A binder for this site has to solve a problem of mixed chemistry. The target, a DUF3658 domain-containing protein from Gammaproteobacteria, presents helices and loops in which leucines lie among acidic and basic side chains and exposed backbone. Covering nonpolar surface is generally favorable, but taking water away from the polar groups beside it has a cost.

The target sequence is: MDDEPKFDPPLTPEQQAQASALSDSELTEIDEAILRNTDTNWRKVARVVGSTMLNLEGKHKGLPDVFYAQRIKSLVKGGLLVSQGNLNRMRQSEVKRLKIENDKTS

Our binder is a 116-residue nanobody, which starts as: QVQLQESGGGLVQAGGSLRLSCAASGNISGINNMGWYRQAPGKEREFVAGILITFTWYADSVKGRFTISRDNAKNTVYLQMNSLKPEDTAVYYCAAHNARTNTEYWGQGTQVTVSS

Residues are numbered sequentially along each chain, not by an antibody scheme. All the structures and binding effects here are computed, and none is measured. Each step makes one mutation in the running best, which at first is the starting design.

## Step 1: Arg100Gln

If Arg100Gln were made, binding to the target would probably be compromised. In CDR3, Arg100 forms a salt bridge with target Asp24 and hydrogen bonds to the backbone of target Ser20 and Leu22. With glutamine, no reliable complex is predicted. A shorter, neutral side chain presumably cannot serve all these partners, and arginine stays.

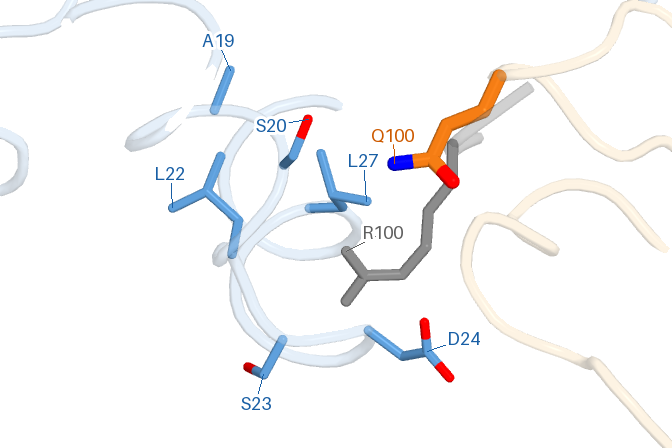
Arg100Gln near target Ser20, Leu22 and Asp24, with the old side chain gray, the new one orange and target residues blue. These views use one predicted model apiece and draw its polar contacts as dashes; the discussion ignores those that don't recur across predictions.

## Step 2: Leu52Lys

Introduced into the running best, Leu52Lys produces a predicted loss in binding. Leu52, in CDR2, rests against target Thr28, Asp31, Glu32 and Leu80. Two acids might seem to invite a lysine, yet the mutant cannot be placed with confidence. The likely lesson is that this spot calls for nonpolar packing despite its charged neighbors.

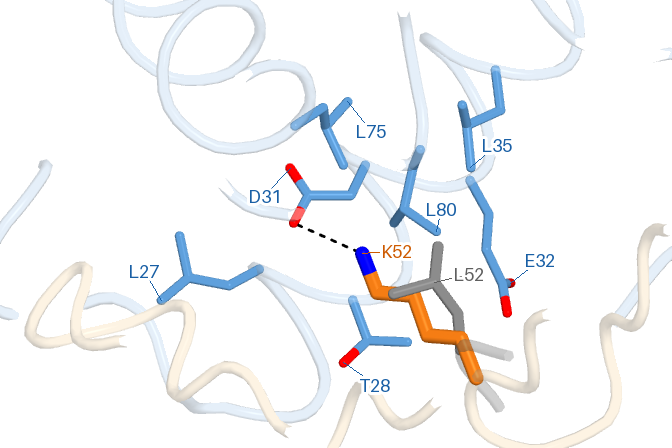
Leu52Lys among target Thr28, Asp31, Glu32 and Leu80.

## Step 3: Glu104Leu

In comparison to the running best, the binder carrying Glu104Leu shows a loss of predicted affinity. Glu104, in CDR3, lies against target Lys77, and the leucine variant has no well-defined binding mode. That modest contact does not readily explain the loss.

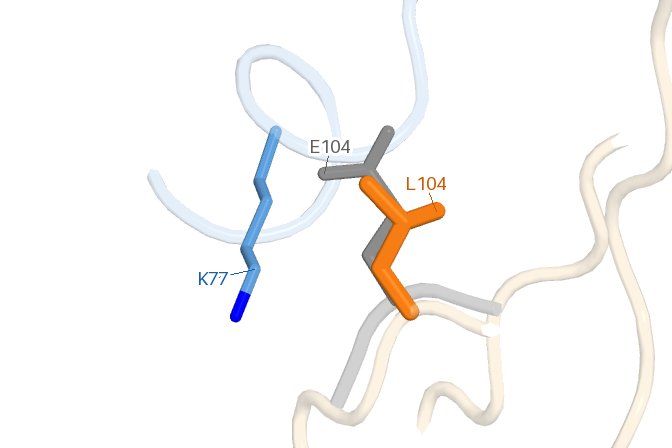
Glu104Leu beside target Lys77.

## Step 4: Ile53Phe

With Ile53Phe, predicted binding goes down. Ile53, in CDR2, touches target Thr28 while its backbone hydrogen bonds to target Glu32. The mutant's placement is uncertain, so we can only infer that an aromatic ring is too bulky this close to the helix.

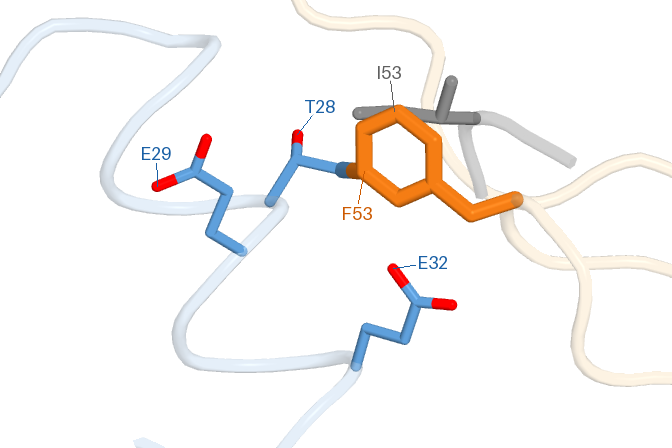
Ile53Phe near target Thr28, Glu29 and Glu32.

## Step 5: Asn102Ser

When introduced into this binder, Asn102Ser has essentially no effect on computed binding. Asn102, in CDR3, hydrogen bonds to target Ser74 and has a backbone hydrogen bond with target Lys77. With serine the binder shifts, still bonding to Ser74 and now simply packing against Lys77. Either small polar residue appears adequate, and without a gain we keep asparagine.

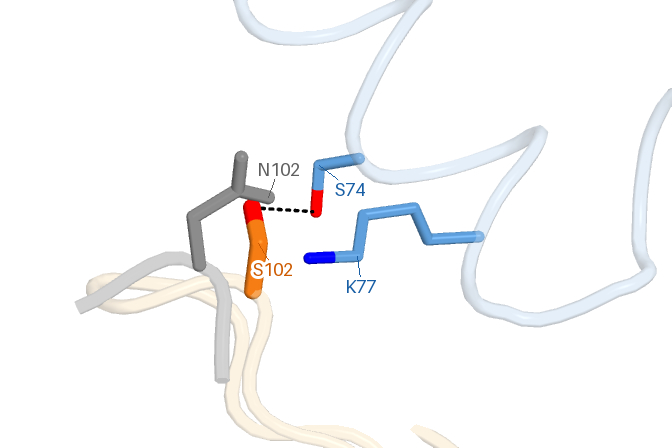
Asn102Ser with target Ser74 and Lys77.

## Step 6: Ile53Val

If Ile53Val were made, binding would probably be about the same. Valine keeps the contact with target Thr28, although the backbone hydrogen bond to target Glu32 drops out. A compact, beta-branched side chain seems sufficient here, which fits a steric reading of the phenylalanine result. Isoleucine stays.

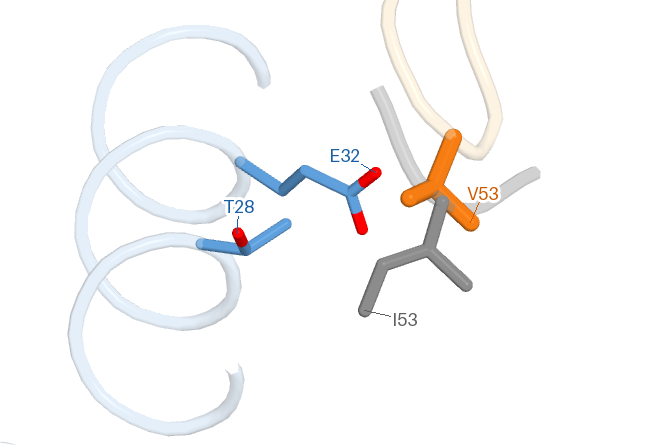
Ile53Val beside target Thr28 and Glu32.

## Step 7: Trp57Ser

Introduced into the running best, Trp57Ser produces a gain in predicted binding and is carried forward. Trp57, in CDR2, leans on target Leu80. Serine keeps that contact and adds a hydrogen bond to the backbone of target Gly79, while binder Phe55 gains packing against target Arg36 and Arg97. Removing the large indole may let CDR2 settle more closely, so a smaller residue need not mean less contact.

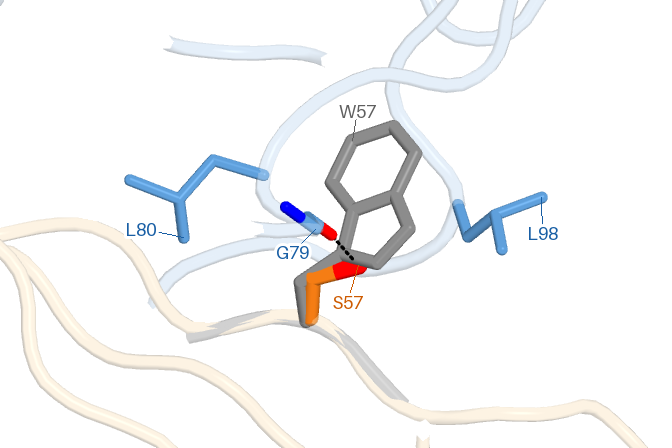
Trp57Ser near target Gly79, Leu80 and Leu98, with the old binder laid onto the new pose.

## Step 8: Asn33Asp

In comparison to the running best, the binder carrying Asn33Asp shows no real change in predicted affinity. Asn33, in CDR1, touches target Gly78 and Leu80, and aspartate retains only Leu80. Nearby, binder Asn32 gains a hydrogen bond to target Thr28, and binder Leu52 trades target Leu80 for Thr28. These changes seem to cancel, and the mutation is set aside.

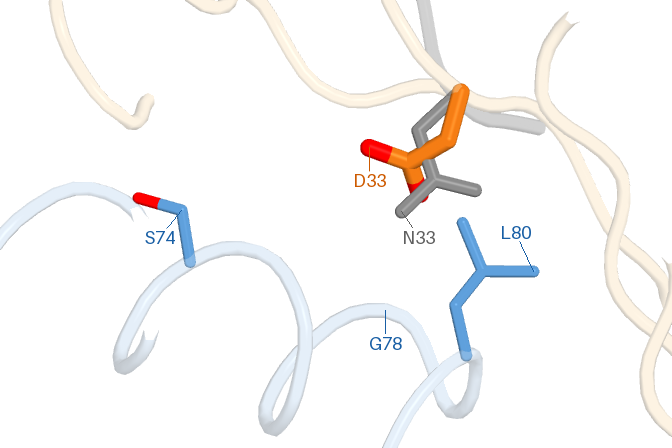
Asn33Asp with target Ser74, Gly78 and Leu80.

## Step 9: Leu52Arg

With Leu52Arg, predicted binding goes down sharply. Leu52 here fits against target Asp31, Glu32 and Leu80, whereas arginine yields no dependable complex. Both basic replacements have now done poorly, which suggests that the nearby acids cannot repay the cost of fitting a long, charged side chain into this space.

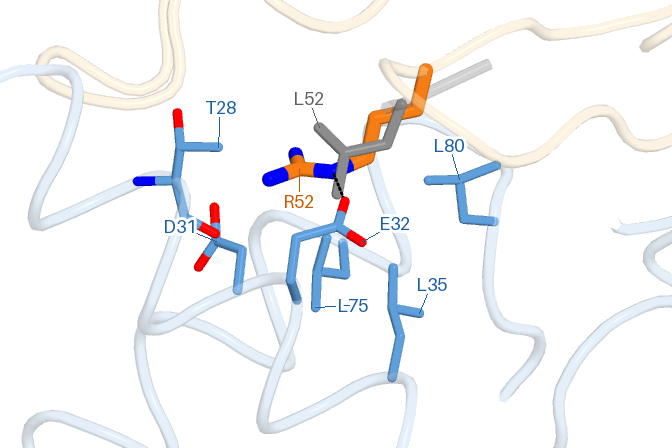
Leu52Arg among target Asp31, Glu32, Leu35 and Leu80.

## Step 10: Glu104Leu

When introduced into the binder that now carries Ser57, Glu104Leu has no appreciable effect on predicted binding and is not kept. Leucine lies against target Lys77 as glutamate does. Binder His97 gains contact with target Gly78, while binder Asn102 loses its hydrogen bond to target Ser74. Compare step 3: the same mutation can fare differently in a different background.

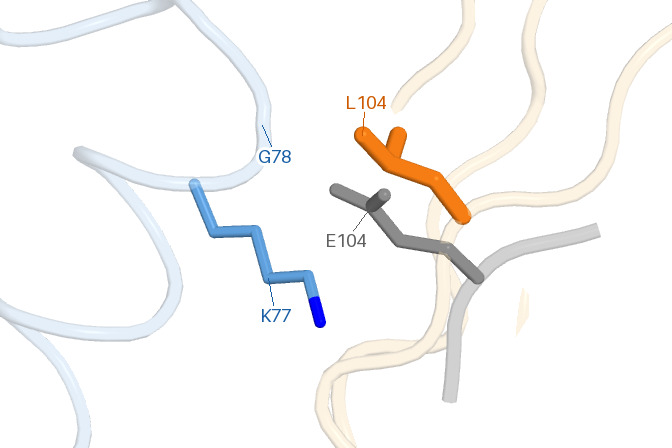
Glu104Leu near target Lys77 and Gly78.

## Step 11: Tyr58Phe

If Tyr58Phe were made, binding would probably be untouched. Tyr58, in CDR2, only grazes target Leu98 and Lys99. Phenylalanine packs against target Glu101, while binder His97 loses its packing with target Ser74. The hydroxyl appears to matter little, and the running best is unchanged.

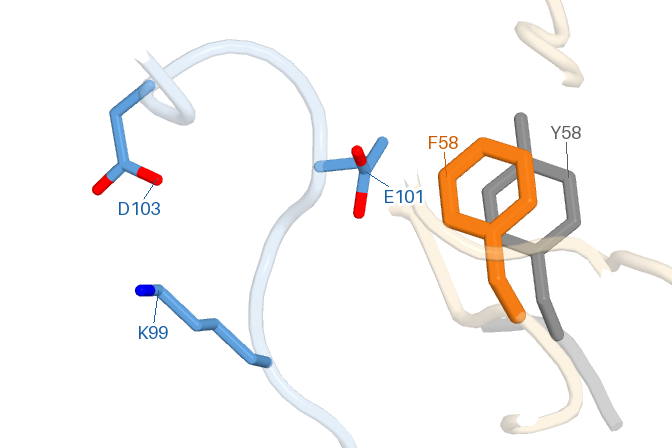
Tyr58Phe near target Lys99, Glu101 and Asp103.

## Step 12: Ala99Asp

Introduced into the running best, Ala99Asp produces a loss in computed binding. Ala99, in CDR3, sits against target Leu27 and makes a backbone hydrogen bond to target Arg71. Aspartate keeps that bond and adds a salt bridge with Arg71, but gives up Leu27 and comes close to target Asp31. Binder Asn32 loses its hydrogen bond to that acid, and binder Leu52 loses contact with target Glu32. Repulsion and lost packing probably outweigh the new ion pair.

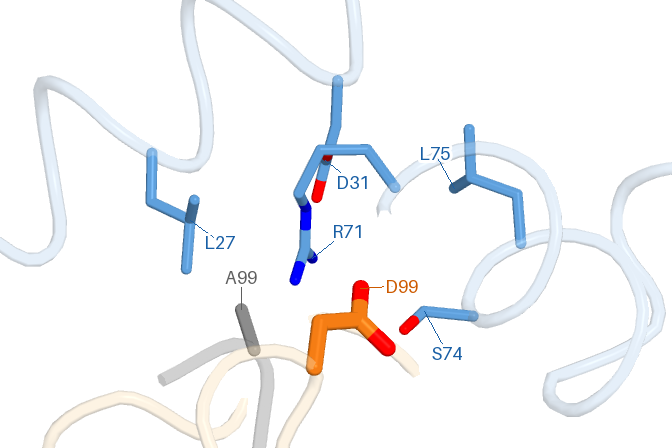
Ala99Asp among target Leu27, Asp31 and Arg71.

## Step 13: Asn33Ile

In comparison to the running best, the binder carrying Asn33Ile shows a gain in predicted affinity, and we adopt it. Isoleucine keeps asparagine's contacts with target Gly78 and Leu80 and also reaches target Leu75, though binder His97 no longer packs against target Ser74. A patch lined by leucines plausibly suits a hydrocarbon better than either an amide or a carboxylate.

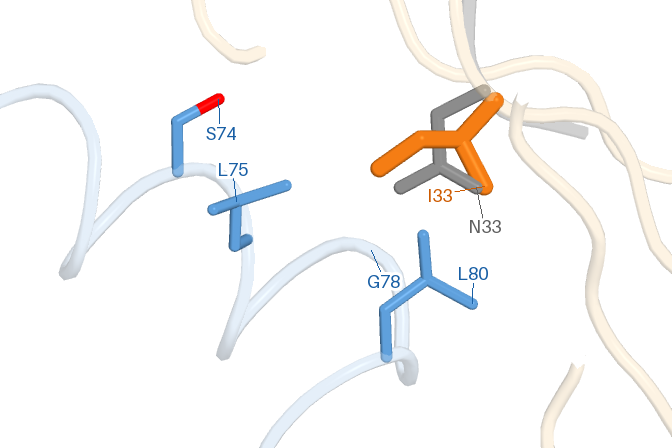
Asn33Ile with target Leu75, Gly78 and Leu80.

## Step 14: Tyr58Val

With Tyr58Val, predicted binding stays put. Tyrosine merely brushes target Leu98, and valine is just as loosely associated with target Leu98 and Ile100. Since neither the hydroxyl nor the ring seems necessary, we can regard this position as peripheral and leave tyrosine in place.

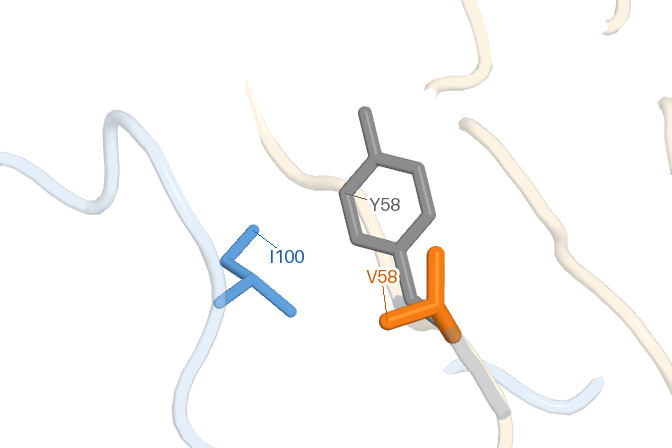
Tyr58Val near target Ile100.

## Step 15: Ile33Leu

When introduced into this binder, Ile33Leu is predicted to impair binding. Leucine still touches target Gly78 and Leu80 but misses Leu75, and a hydrogen bond from binder His97 to target Ser74 is lost. These side chains are isomers, so shape is the likely cause. Of the residues tried here, only isoleucine reaches Leu75, and it stays.

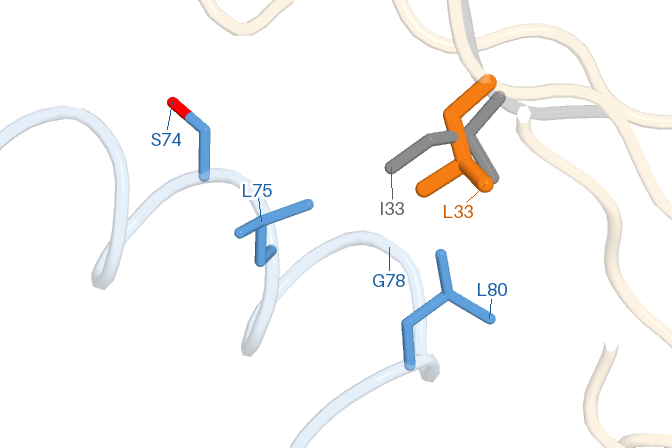
Ile33Leu with target Ser74, Leu75, Gly78 and Leu80.

## Step 16: His97Ile

If His97Ile were made, binding would probably be improved, so it joins the running best. His97, in CDR3, hydrogen bonds to the side chain and backbone of target Ser74 and touches target Lys77 and Gly78. Isoleucine keeps only the Lys77 contact, and binder Ser29 and Gly30 lose hydrogen bonds to target Asp24. The contacts do not explain this gain. One possibility is that isoleucine costs less to remove from water than histidine does.

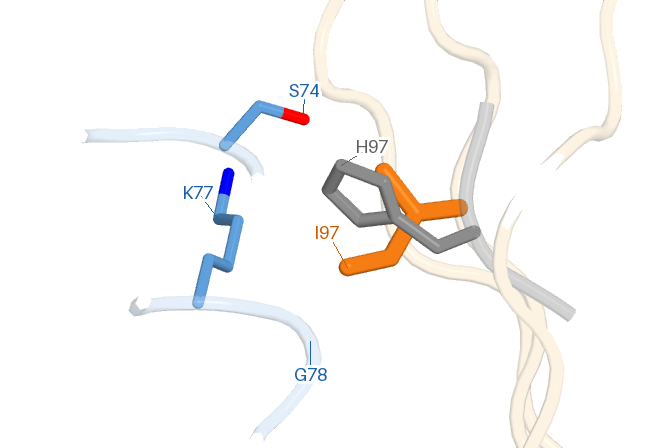
His97Ile beside target Ser74, Lys77 and Gly78.

## Step 17: Phe55Val

Introduced into the running best, Phe55Val produces a large loss in predicted binding. Phe55, in CDR2, spans target Glu32, Leu35, Arg36 and Arg97, while valine reaches only Leu35. Binder Ile53 also loses its backbone hydrogen bond and packing with Glu32, and binder Leu52 loses target Thr28. A backbone hydrogen bond from binder Gly30 to target Asp24 and a salt bridge from binder Glu104 to target Lys77 appear but do not compensate. The ring seems to anchor its stretch of CDR2.

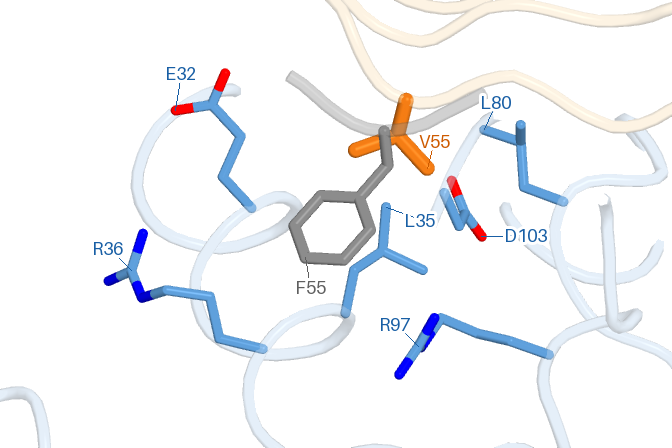
Phe55Val among target Glu32, Leu35, Arg36 and Arg97.

## Step 18: Phe55Asp

In comparison to the running best, the binder carrying Phe55Asp shows a loss of predicted affinity. Aspartate packs only against target Leu35 and puts negative charge near target Glu32, without pairing with either nearby arginine. Binder Ile53 again lets go of Glu32, binder Ile33 trades target Leu80 for Ser74, and binder Gly30 and Glu104 make the same gains as with valine. Losing the ring is probably the shared problem, although the contacts leave unclear why valine fares worse.

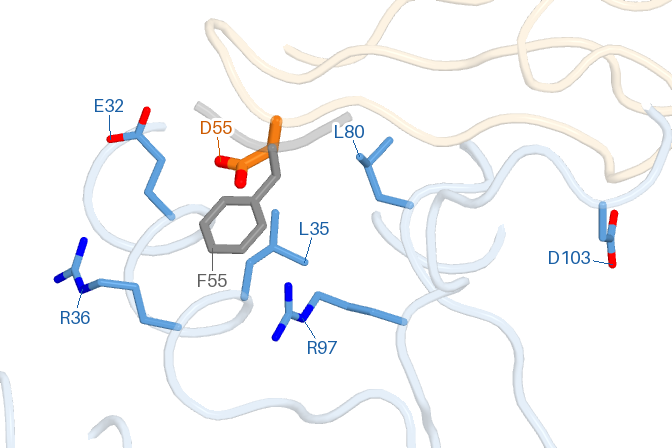
Phe55Asp among target Glu32, Leu35, Arg36 and Arg97.

## What this target asks of a binder

The overall best design carries Asn33Ile/Trp57Ser/His97Ile. Its interface is modelled with confidence, and it is predicted to bind far better than the starting design.

Its sequence is: QVQLQESGGGLVQAGGSLRLSCAASGNISGINIMGWYRQAPGKEREFVAGILITFTSYADSVKGRFTISRDNAKNTVYLQMNSLKPEDTAVYYCAAINARTNTEYWGQGTQVTVSS

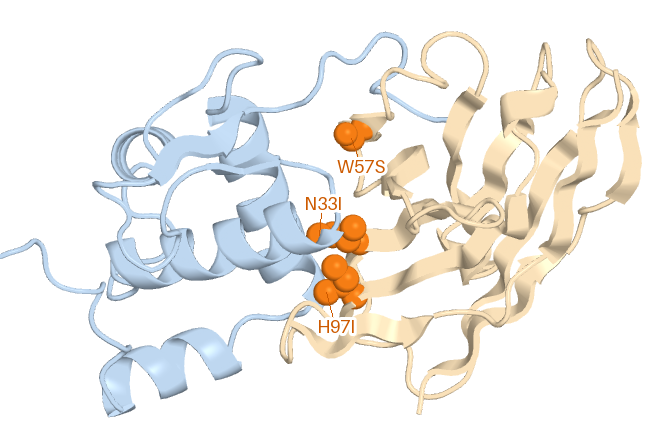
The whole final complex, with the target pale blue, the binder pale orange and the side chains of Asn33Ile/Trp57Ser/His97Ile as orange spheres.

The predictions favor well-fitted nonpolar side chains, even where the target is charged. In the binder, Phe55 supplies a broad ring across target Glu32, Leu35, Arg36 and Arg97. Leu52 and a compact branched residue at 53 lie along the acidic helix, and Ile33 fits the patch formed by target Leu75, Gly78 and Leu80. Isoleucine is preferred to histidine at binder position 97, and alanine to aspartate at 99.

Around this packing, the favored polar residues have specific partners. Binder Arg100 engages target Asp24 and the nearby backbone, the small Ser57 bonds to the backbone of target Gly79, and asparagine or serine at 102 meets target Ser74. Binder position 58 is tolerant, while the tolerance of 104 depends on the background.

The predictions argue against long basic side chains at binder position 52, a bulky ring at 53, loss of the ring at 55, leucine in place of isoleucine at 33, an acid at 99 and glutamine at 100. At this site, a nearby opposite charge is not enough reason to replace a nonpolar residue that already fits.